Scientist: Which surface does this antibody Fv cover on 2-amino-4-hydroxy-6-hydroxymethyldihydropteridine diphosphokinase, a folate-pathway enzyme from Gammaproteobacteria bacterium?

Target: MSLAFFSLGSNIEPSKNLSDARIELSKYFSLKKFSSTYQSPSAGFDGADFLNEVLCFETDLEVSEVLKITKNIEKNMGREKTSKKYSDRNIDIDLILYDSFVGEVESTKLPHSDIENYNFVLIPLKEIAGEMIHPSLGISMKDLAEQKKFTNKLLKLD

Starting binder: VH: EVQLVESGGGLVQPGRSLRLSCAASGFSISDYDMHWVRQAPGKGLEWVSGIKAKRGRIGYADSVKGRFTISRDNAKNSLYLQMNSLRAEDTALYYCAKDLGYGDGNAGGFGVWGQGTMVTVSS VL: DIQMTQSPSSVSASVGDRVTITCRATQGIDDYLAWYQQKPGKAPKLLIYAATTLQSGVPSRFSGSGSGTDFTLTISSLQPEDFATYYCQQYDSGPYTFGGGTKVEIK

Here is the predicted structure of the unmutated complex.
């Protein structure tokens, strides 16, 4: 049994699309933990606010099969057909951690670099796995979050 | 070495179009917020447009919204500004600028600027 | 949109003088404020970001202060290379906006 962490994001009907993604992932994996939902304001740039969360699932599947399943779910939920904007997405589902695995699988690097680069990934991950050690950096997610100086606003929702 | 080199400026008549390019080197353009800033002769700085790292959310100054389109090509590591329906008041030196902070969450002002490319809109 | 009002528009000063430039936002921008220096014929150069943080390689005679709506750039002892135009800029929300500039000239 392995733990797989996913970062979910949406700015098109985001409460619905996050919920739908959780349901689809749960058909293949066993949900163990989930973060609060976090809001990234558009701050005067185009598109609706993003909602983000991090989920932790348990699985017997190897990392390559996990990636295949998540890509199919993301594809089947699709981008909104009428959207021409680069920034608009029904759902983004990214595998960010698979146990302590370090490497590249199917063009995906793990641990995912978004963990260290985006507050909308790191802060929800810290909420549910703050004591977990980042396999490449050798520090906890809590300590990583304290080292980072994010300037974009991120609002925790209840 | 981090560098930005603008090109595509010139003299154009009102109502015409022009496309500016900014070639970036020394960093991946998708990892930083990128901006166009202009300066009319003898005047101050005016932010024109920006595109955010990774997710690529886009913003425009009100004076150019609907006429200008910012874009980037990650494979060519280049930023673009398509300028349509040009007006005399668009006459300026156009700078490409890179945000200081890595990624969408670490903005910290415009740390790297190009030399600028001059756009003159005149009959 | 957030407007940035910068004052004075120019200042005449001597080498060794203390120079203070102010910048006011029409609404709170927390500390999302940058200061730039621009010399004739050159691109702007970032001096300060996050209202108070000195950019790498910028001399310590430059300092920034303030938060919310009122901000100050201070040059503690003016040097010959500091005669330039200075701009503040907010990056709290788009559209990003610059102050009108302050030209620092030799007296």
């Amino acid at each position: 049994m392995s733990l797989a962490f996913f970062s979910l994001g949406s700015n098109i009907e985001p409460s619905k699309n996050l919920s739908d993604a959780r349901i689809e992932l749960s058909k293949y994996f066993s949900l163990k933990k989930f973060s609060s939902t976090y809001q990234s304001p558009s701050a005067g740039f185009d598109g609706a606010d993003f909602l983000n969360e991090v989920l932790c699932f348990e699985t017997d599947l190897e990392v390559s099969e996990v990636l295949k399943i998540t890509k199919n779910i993301e594809k089947n939920m699709g981008r909104e057909k009428t959207s021409k904007k680069y920034s608009d997405r029904n759902i983004d589902i990214d595998l960010i951690l698979y146990d302590s695995f370090v490497g590249e699988v199917e063009s995906t690097k793990l641990p995912h670099s978004d963990i260290e680069n985006y507050n909308f990934v790191l802060i929800p991950l810290k909420e549910i796995a703050g004591e977990m050690i980042h396999p490449s950096l050798g520090i906890s997610m809590k300590d990583l979050a304290e080292q980072k100086k994010f300037t974009n606003k991120l609002l925790k929702l209840d | 070495e981090v560098q930005l080199v603008e090109s595509g400026g010139g003299l154009v008549q009102p109502g015409r179009s022009l496309r500016l390019s900014c070639a970036a080197s020394g960093f991946s353009i998708s990892d930083y917020d990128m901006h166009w800033v202009r300066q009319a002769p003898g005047k101050g700085l005016e932010w024109v447009s920006g595109i955010k790292a990774k997710r690529g959310r886009i913003g425009y100054a009100d004076s150019v919204k609907g006429r200008f389109t910012i874009s980037r090509d990650n494979a060519k590591n280049s930023l673009y500004l398509q300028m349509n329906s040009l007006r005399a008041e668009d006459t300026a030196l156009y700078y490409c600028a890179k945000d200081l902070g890595y990624g969408d969450g670490n903005a910290g002002g415009f740390g790297v600027w190009g030399q600028g490319t001059m756009v003159t809109v005149s009959s | 949109d957030i407007q940035m009002t910068q004052s004075p528009s120019s200042v005449s000063a001597s080498v060794g003088d203390r120079v203070t430039i102010t910048c006011r936002a029409t609404q709170g921008i927390d500390d999302y404020l940058a200061w730039y220096q621009q010399k004739p014929g050159k691109a702007p150069k970032l001096l300060i970001y996050a209202a108070t943080t000195l950019q790498s390689g910028v001399p310590s005679r430059f300092s920034g202060s303030g938060s919310g709506t009122d901000f100050t750039l201070t040059i503690s002892s003016l040097q010959p290379e500091d005669f330039a135009t200075y701009y503040c800029q907010q990056y709290d929300s788009g559209p990003y906006t610059f102050g009108g500039g302050t030209k620092v000239e030799i007296k």

Colleague: It covers the loop around Phe45, an aromatic patch of Phe50, Tyr118 and Phe120, and the stretch from Thr151 to Lys153. All structures and binding effects here are model predictions, not experimental findings. H: and L: mark the binder's heavy and light chains, each numbered sequentially; unprefixed residues are the target's.

Scientist: How do you rate aspartate in place of L:Ser93?

Colleague: Most likely neutral for predicted binding. Like serine, aspartate rests against Ala43, and it adds a hydrogen bond to the Gly44 backbone. Burying some of its charge may offset that gain. The starting design remains the current lead.

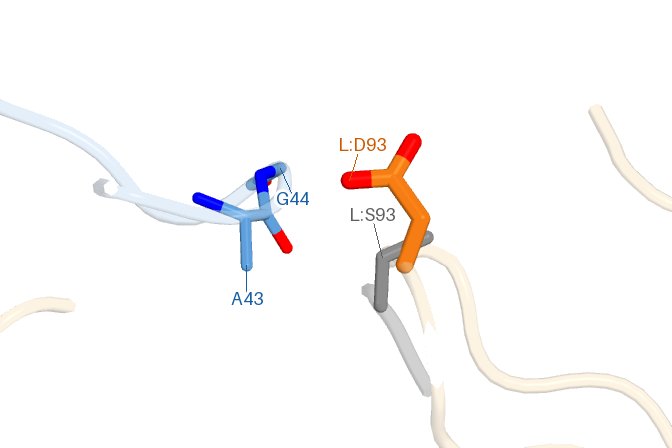
Aspartate in place of L:Ser93, near Ala43 and Gly44, with the old side chain gray, the new one orange and target residues blue. Dashes in these pictures mark polar contacts in a single prediction; some don't hold up in repeat predictions, and the text doesn't count them.

Scientist: Is the binder improved by tyrosine in place of H:Arg55?

Colleague: It appears so, by a large predicted margin. Tyrosine keeps arginine's packing against Phe50 and Phe120 and adds a hydrogen bond to the target's Asn52, while H:Lys54 gains a salt bridge with Asp94. A rigid ring with a polar tip seems well suited to this aromatic patch. This mutant becomes the current lead.

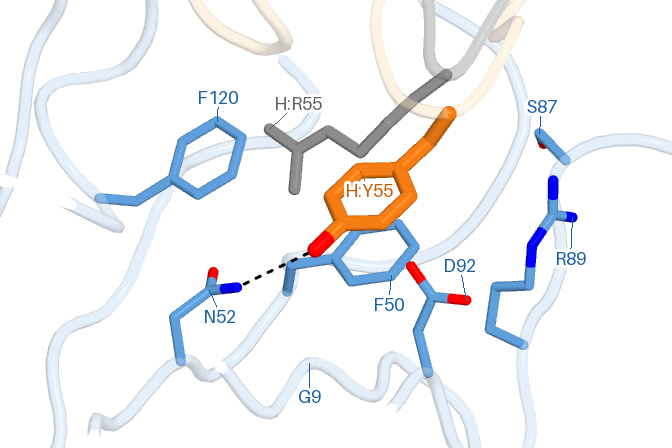
Tyrosine in place of H:Arg55, with Phe50, Asn52 and Phe120.

Scientist: Does arginine in place of L:Gly94 give better affinity than the current lead?

Colleague: No, far poorer predicted affinity. Glycine makes a backbone-to-backbone hydrogen bond with Ala43, whereas the mutant has no reliable bound structure. So close an approach probably leaves little room for a side chain.

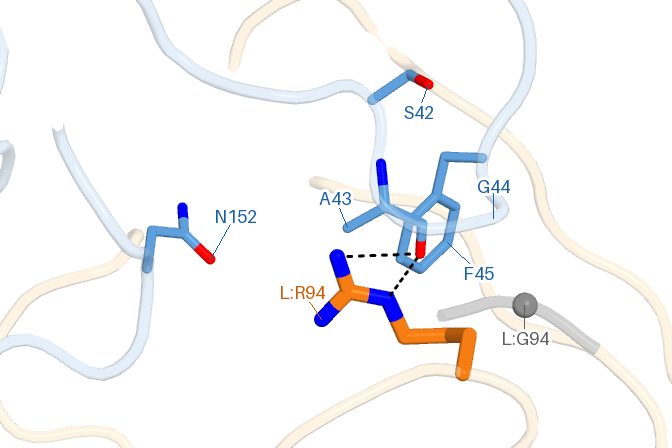
Arginine in place of L:Gly94, beside Ala43, Gly44 and Phe45.

Scientist: What about asparagine in place of H:Gly50?

Colleague: Most likely very harmful to predicted binding. Glycine only grazes Phe45, and with asparagine the complex cannot be modelled confidently. I suspect the added side chain takes space that Phe45 needs.

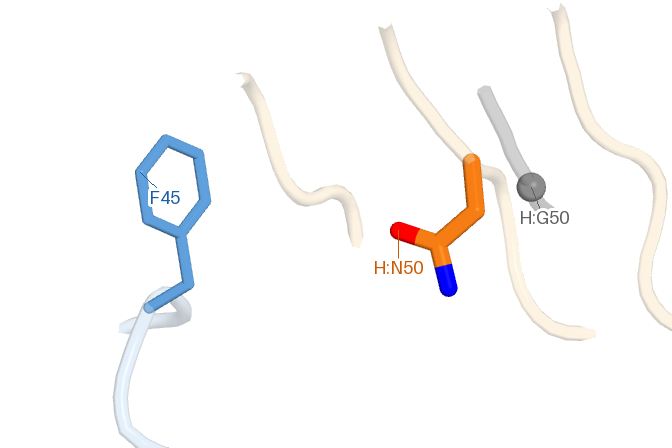
Asparagine in place of H:Gly50, near Phe45.

Scientist: Do histidine in place of H:Tyr55 and phenylalanine in place of H:Asn106 improve the binder?

Colleague: It appears not; predicted binding worsens. Histidine keeps Phe50 but loses Phe120 and the bond to Asn52, and the H:Lys54 salt bridge with Asp94 disappears. H:Asn106 only brushes Thr151, while its replacement lies against Lys148 and Lys149. The smaller ring at H:55 may be responsible, but the edits are not separated.

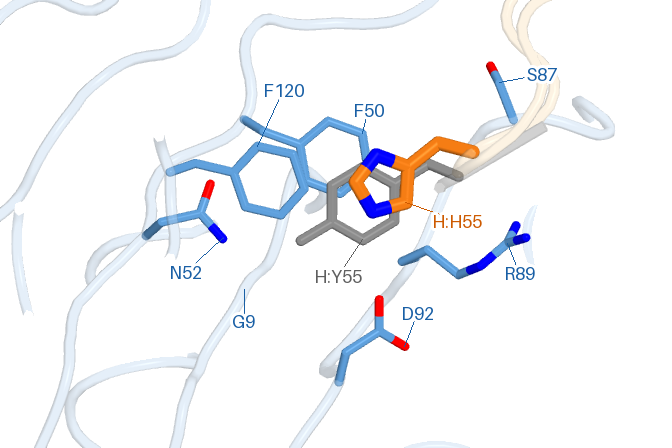
Histidine in place of H:Tyr55, with Phe50, Asn52 and Phe120.

Scientist: Does affinity rise with methionine in place of both L:Tyr32 and L:Gly94?

Colleague: No, it is predicted to fall sharply. The current lead has L:Tyr32 against Lys153 and L:Gly94 bonded to Ala43, but this mutant finds no dependable placement. That fits crowding at L:94, though the other methionine could contribute.

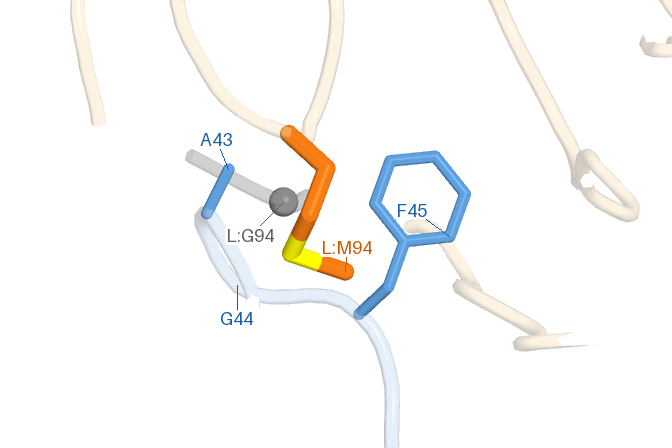
Methionine in place of L:Gly94, beside Ala43, Gly44 and Phe45.

Scientist: How would you rate arginine in place of H:Ile58?

Colleague: Probably neutral for predicted binding. Both residues hydrogen-bond to Asp46 through their backbone, which may explain the tolerance. Arginine also reaches Tyr86, and L:Tyr32 picks up Thr151, without evident benefit. The edit is not kept.

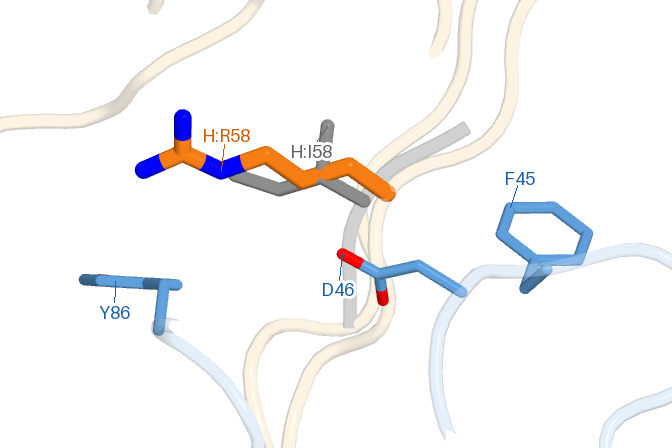
Arginine in place of H:Ile58, with Phe45, Asp46 and Tyr86.

Scientist: Does it help to combine arginine in place of H:Ile58 with phenylalanine in place of L:Tyr96?

Colleague: It appears not; predicted binding stays about level. The Asp46 bonds persist and the new ring still meets Phe45, suggesting that the tyrosine hydroxyl is dispensable. H:Trp47 loses Phe45 and L:Ser93 loses Ala43, while L:Tyr32 gains Thr151. Neither edit is kept.

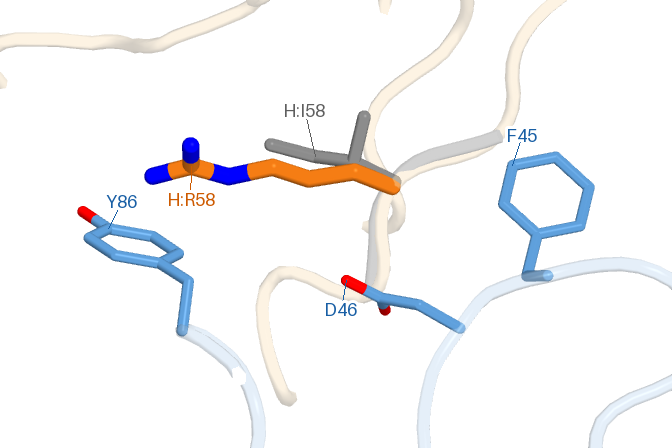
Arginine in place of H:Ile58 in the double mutant, with Phe45, Asp46 and Tyr86.

Scientist: Do histidine in place of H:Tyr102 and phenylalanine in place of L:Tyr32 give better affinity?

Colleague: Yes, better predicted affinity. Histidine retains the packing on Asn117 and Tyr118, and its backbone now hydrogen-bonds to Tyr118. The light-chain ring shifts from Lys153 to Thr151. Slightly smaller rings may settle more comfortably here, but neither edit can be credited alone. Both enter the current lead.

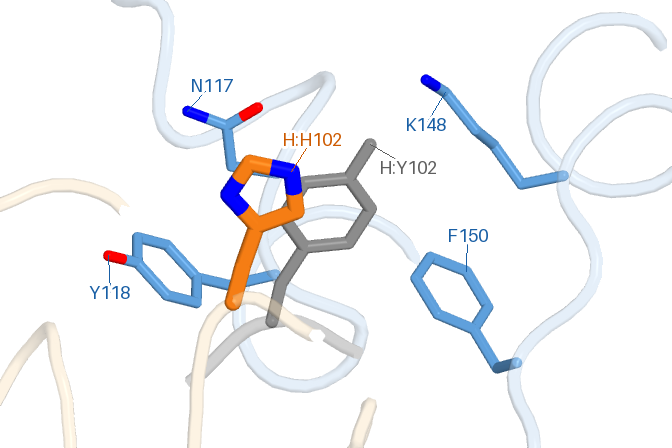
Histidine in place of H:Tyr102, with Asn117 and Tyr118.

Scientist: Your rating for glutamate in place of H:Gly59?

Colleague: Most likely harmful to predicted binding. Glycine scarcely meets Phe45, whereas glutamate presses against Ala43. H:Asp104 gains backbone bonds to Asn117 and Thr151 and packing on Tyr118, but H:Trp47 loses Phe45 and H:His102 loses its Tyr118 packing. A longer, charged side chain may displace the target's loop.

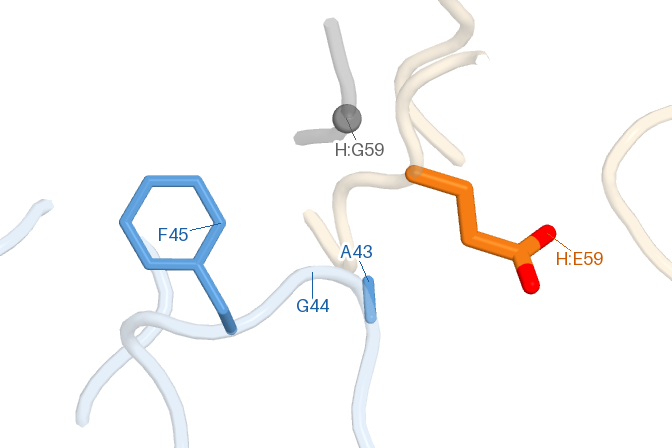
Glutamate in place of H:Gly59, near Ala43, Gly44 and Phe45.

Scientist: Is the binder improved by proline in place of H:Ile51 and serine in place of H:Gly103?

Colleague: It appears not; predicted binding is far worse. Neither position steadily touches the target, before or after, and only the H:His102 backbone bond to Tyr118 is lost. The contacts hardly explain such a drop. Adding proline or removing glycine could distort the binding loops.

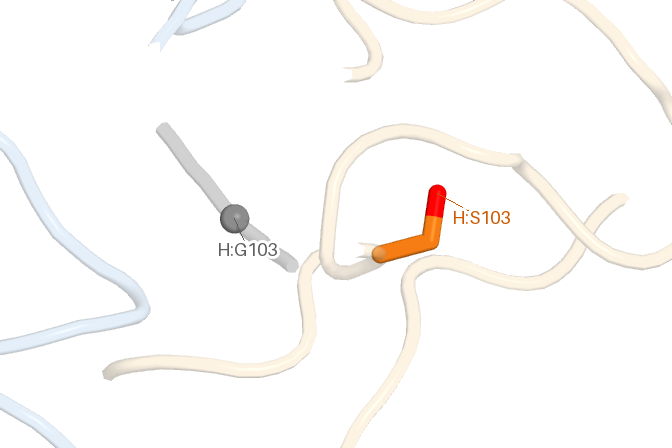
Serine in place of H:Gly103, with the old binder overlaid on the new pose and no target residue close enough to draw.

Scientist: Does affinity improve with tyrosine in place of H:Ile51 and isoleucine in place of H:Tyr55?

Colleague: No, predicted affinity is much poorer. H:51 still makes no lasting contact. In the current lead, H:Tyr55 touches Phe50, Phe120 and the target's Asp92 and bonds to Asn52; isoleucine keeps only Phe50. It probably lacks the reach and the hydroxyl, though added bulk at H:51 may also hurt.

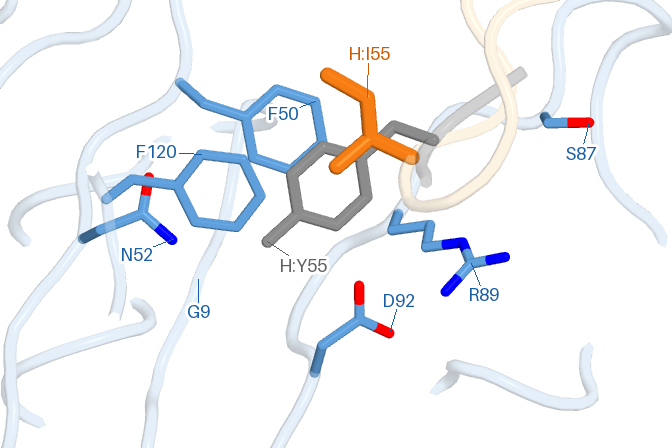
Isoleucine in place of H:Tyr55, with Phe50, Asn52, Asp92 and Phe120.

Scientist: How do you rate aspartate in place of H:Tyr55 with isoleucine in place of L:Gly94?

Colleague: Most likely very harmful to predicted binding. No trustworthy complex emerges, so neither the tyrosine's contacts nor the Ala43 bond can be counted on. Aspartate might be repelled by the target's Asp92, and isoleucine might crowd Ala43; either could suffice.

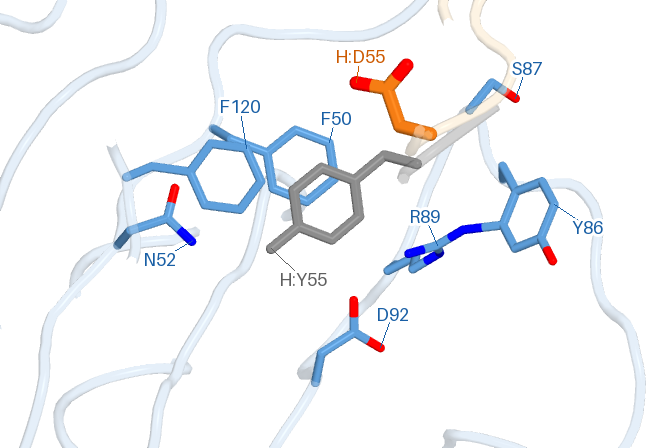
Aspartate in place of H:Tyr55, with Phe50, Asn52, Asp92 and Phe120.

Scientist: Is histidine in place of L:Tyr96 an improvement?

Colleague: It appears not; predicted binding weakens. Histidine still touches Phe45, and H:Lys54 gains a salt bridge with the target's Asp92, but H:His102 no longer packs against Tyr118. Given the earlier tolerance of phenylalanine, Phe45 seems to prefer a larger, less polar ring.

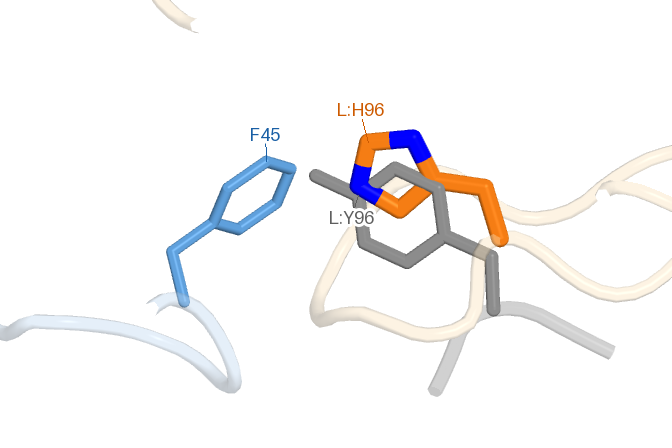
Histidine in place of L:Tyr96, against Phe45.

Scientist: Does asparagine in place of H:Lys52 give better affinity than the current lead?

Colleague: Yes, better predicted affinity, so it is kept. Both side chains lie against Phe45, and H:Asn106 now reaches Lys153. Yet hydrogen bonds are lost from H:Arg57 to Ala48, H:Ile58 to Asp46 and H:His102 to Tyr118, so the contacts do not readily explain the gain. A shorter, uncharged neighbour may suit Phe45.

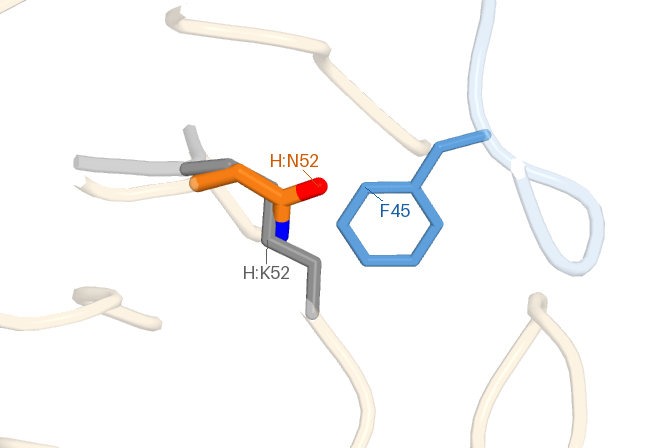
Asparagine in place of H:Lys52, against Phe45.

Scientist: Which design is best overall?

Colleague: That mutant, which carries H:Asn52, H:Tyr55, H:His102 and L:Phe32. It is predicted to bind far better than the start, with a confidently modelled interface.

Final binder: VH: EVQLVESGGGLVQPGRSLRLSCAASGFSISDYDMHWVRQAPGKGLEWVSGINAKYGRIGYADSVKGRFTISRDNAKNSLYLQMNSLRAEDTALYYCAKDLGHGDGNAGGFGVWGQGTMVTVSS VL: DIQMTQSPSSVSASVGDRVTITCRATQGIDDFLAWYQQKPGKAPKLLIYAATTLQSGVPSRFSGSGSGTDFTLTISSLQPEDFATYYCQQYDSGPYTFGGGTKVEIK

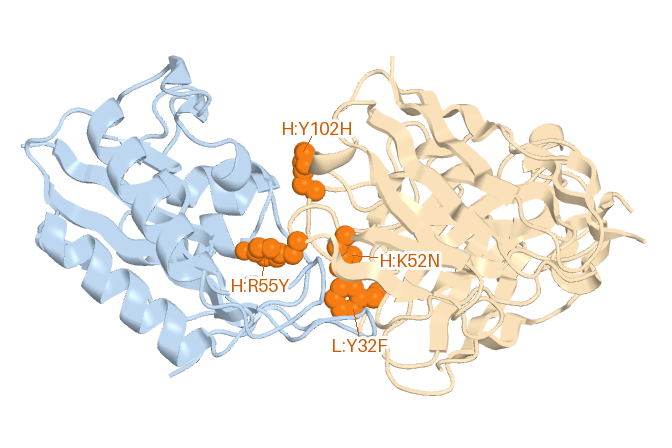
The whole final complex, with the target pale blue, the binder pale orange and side chains that differ from the start as orange spheres.

Scientist: So what does this target want from a binder?

Colleague: The predictions favor tyrosine at H:55, packing against Phe50 and Phe120 and bonding to the target's Asn52. Around Phe45 they favor H:Trp47, a neutral asparagine at H:52 and tyrosine or phenylalanine at L:96. Backbone bonds from L:Gly94 to Ala43 and from H:58 to Asp46 hold that same loop.

H:His102 and L:Phe32 are favored as a pair, meeting Asn117 and Lys153 respectively. The final model also matches charges, with H:Lys54 bridging to Asp94 and Asp114, and L:Asp92 to Lys153.

The predictions argue against adding side chains at L:Gly94, H:Gly50 or H:Gly59. Shrinking H:Tyr55 or altering H:Ile51 or H:Gly103 also looks risky, although that evidence comes only from paired edits.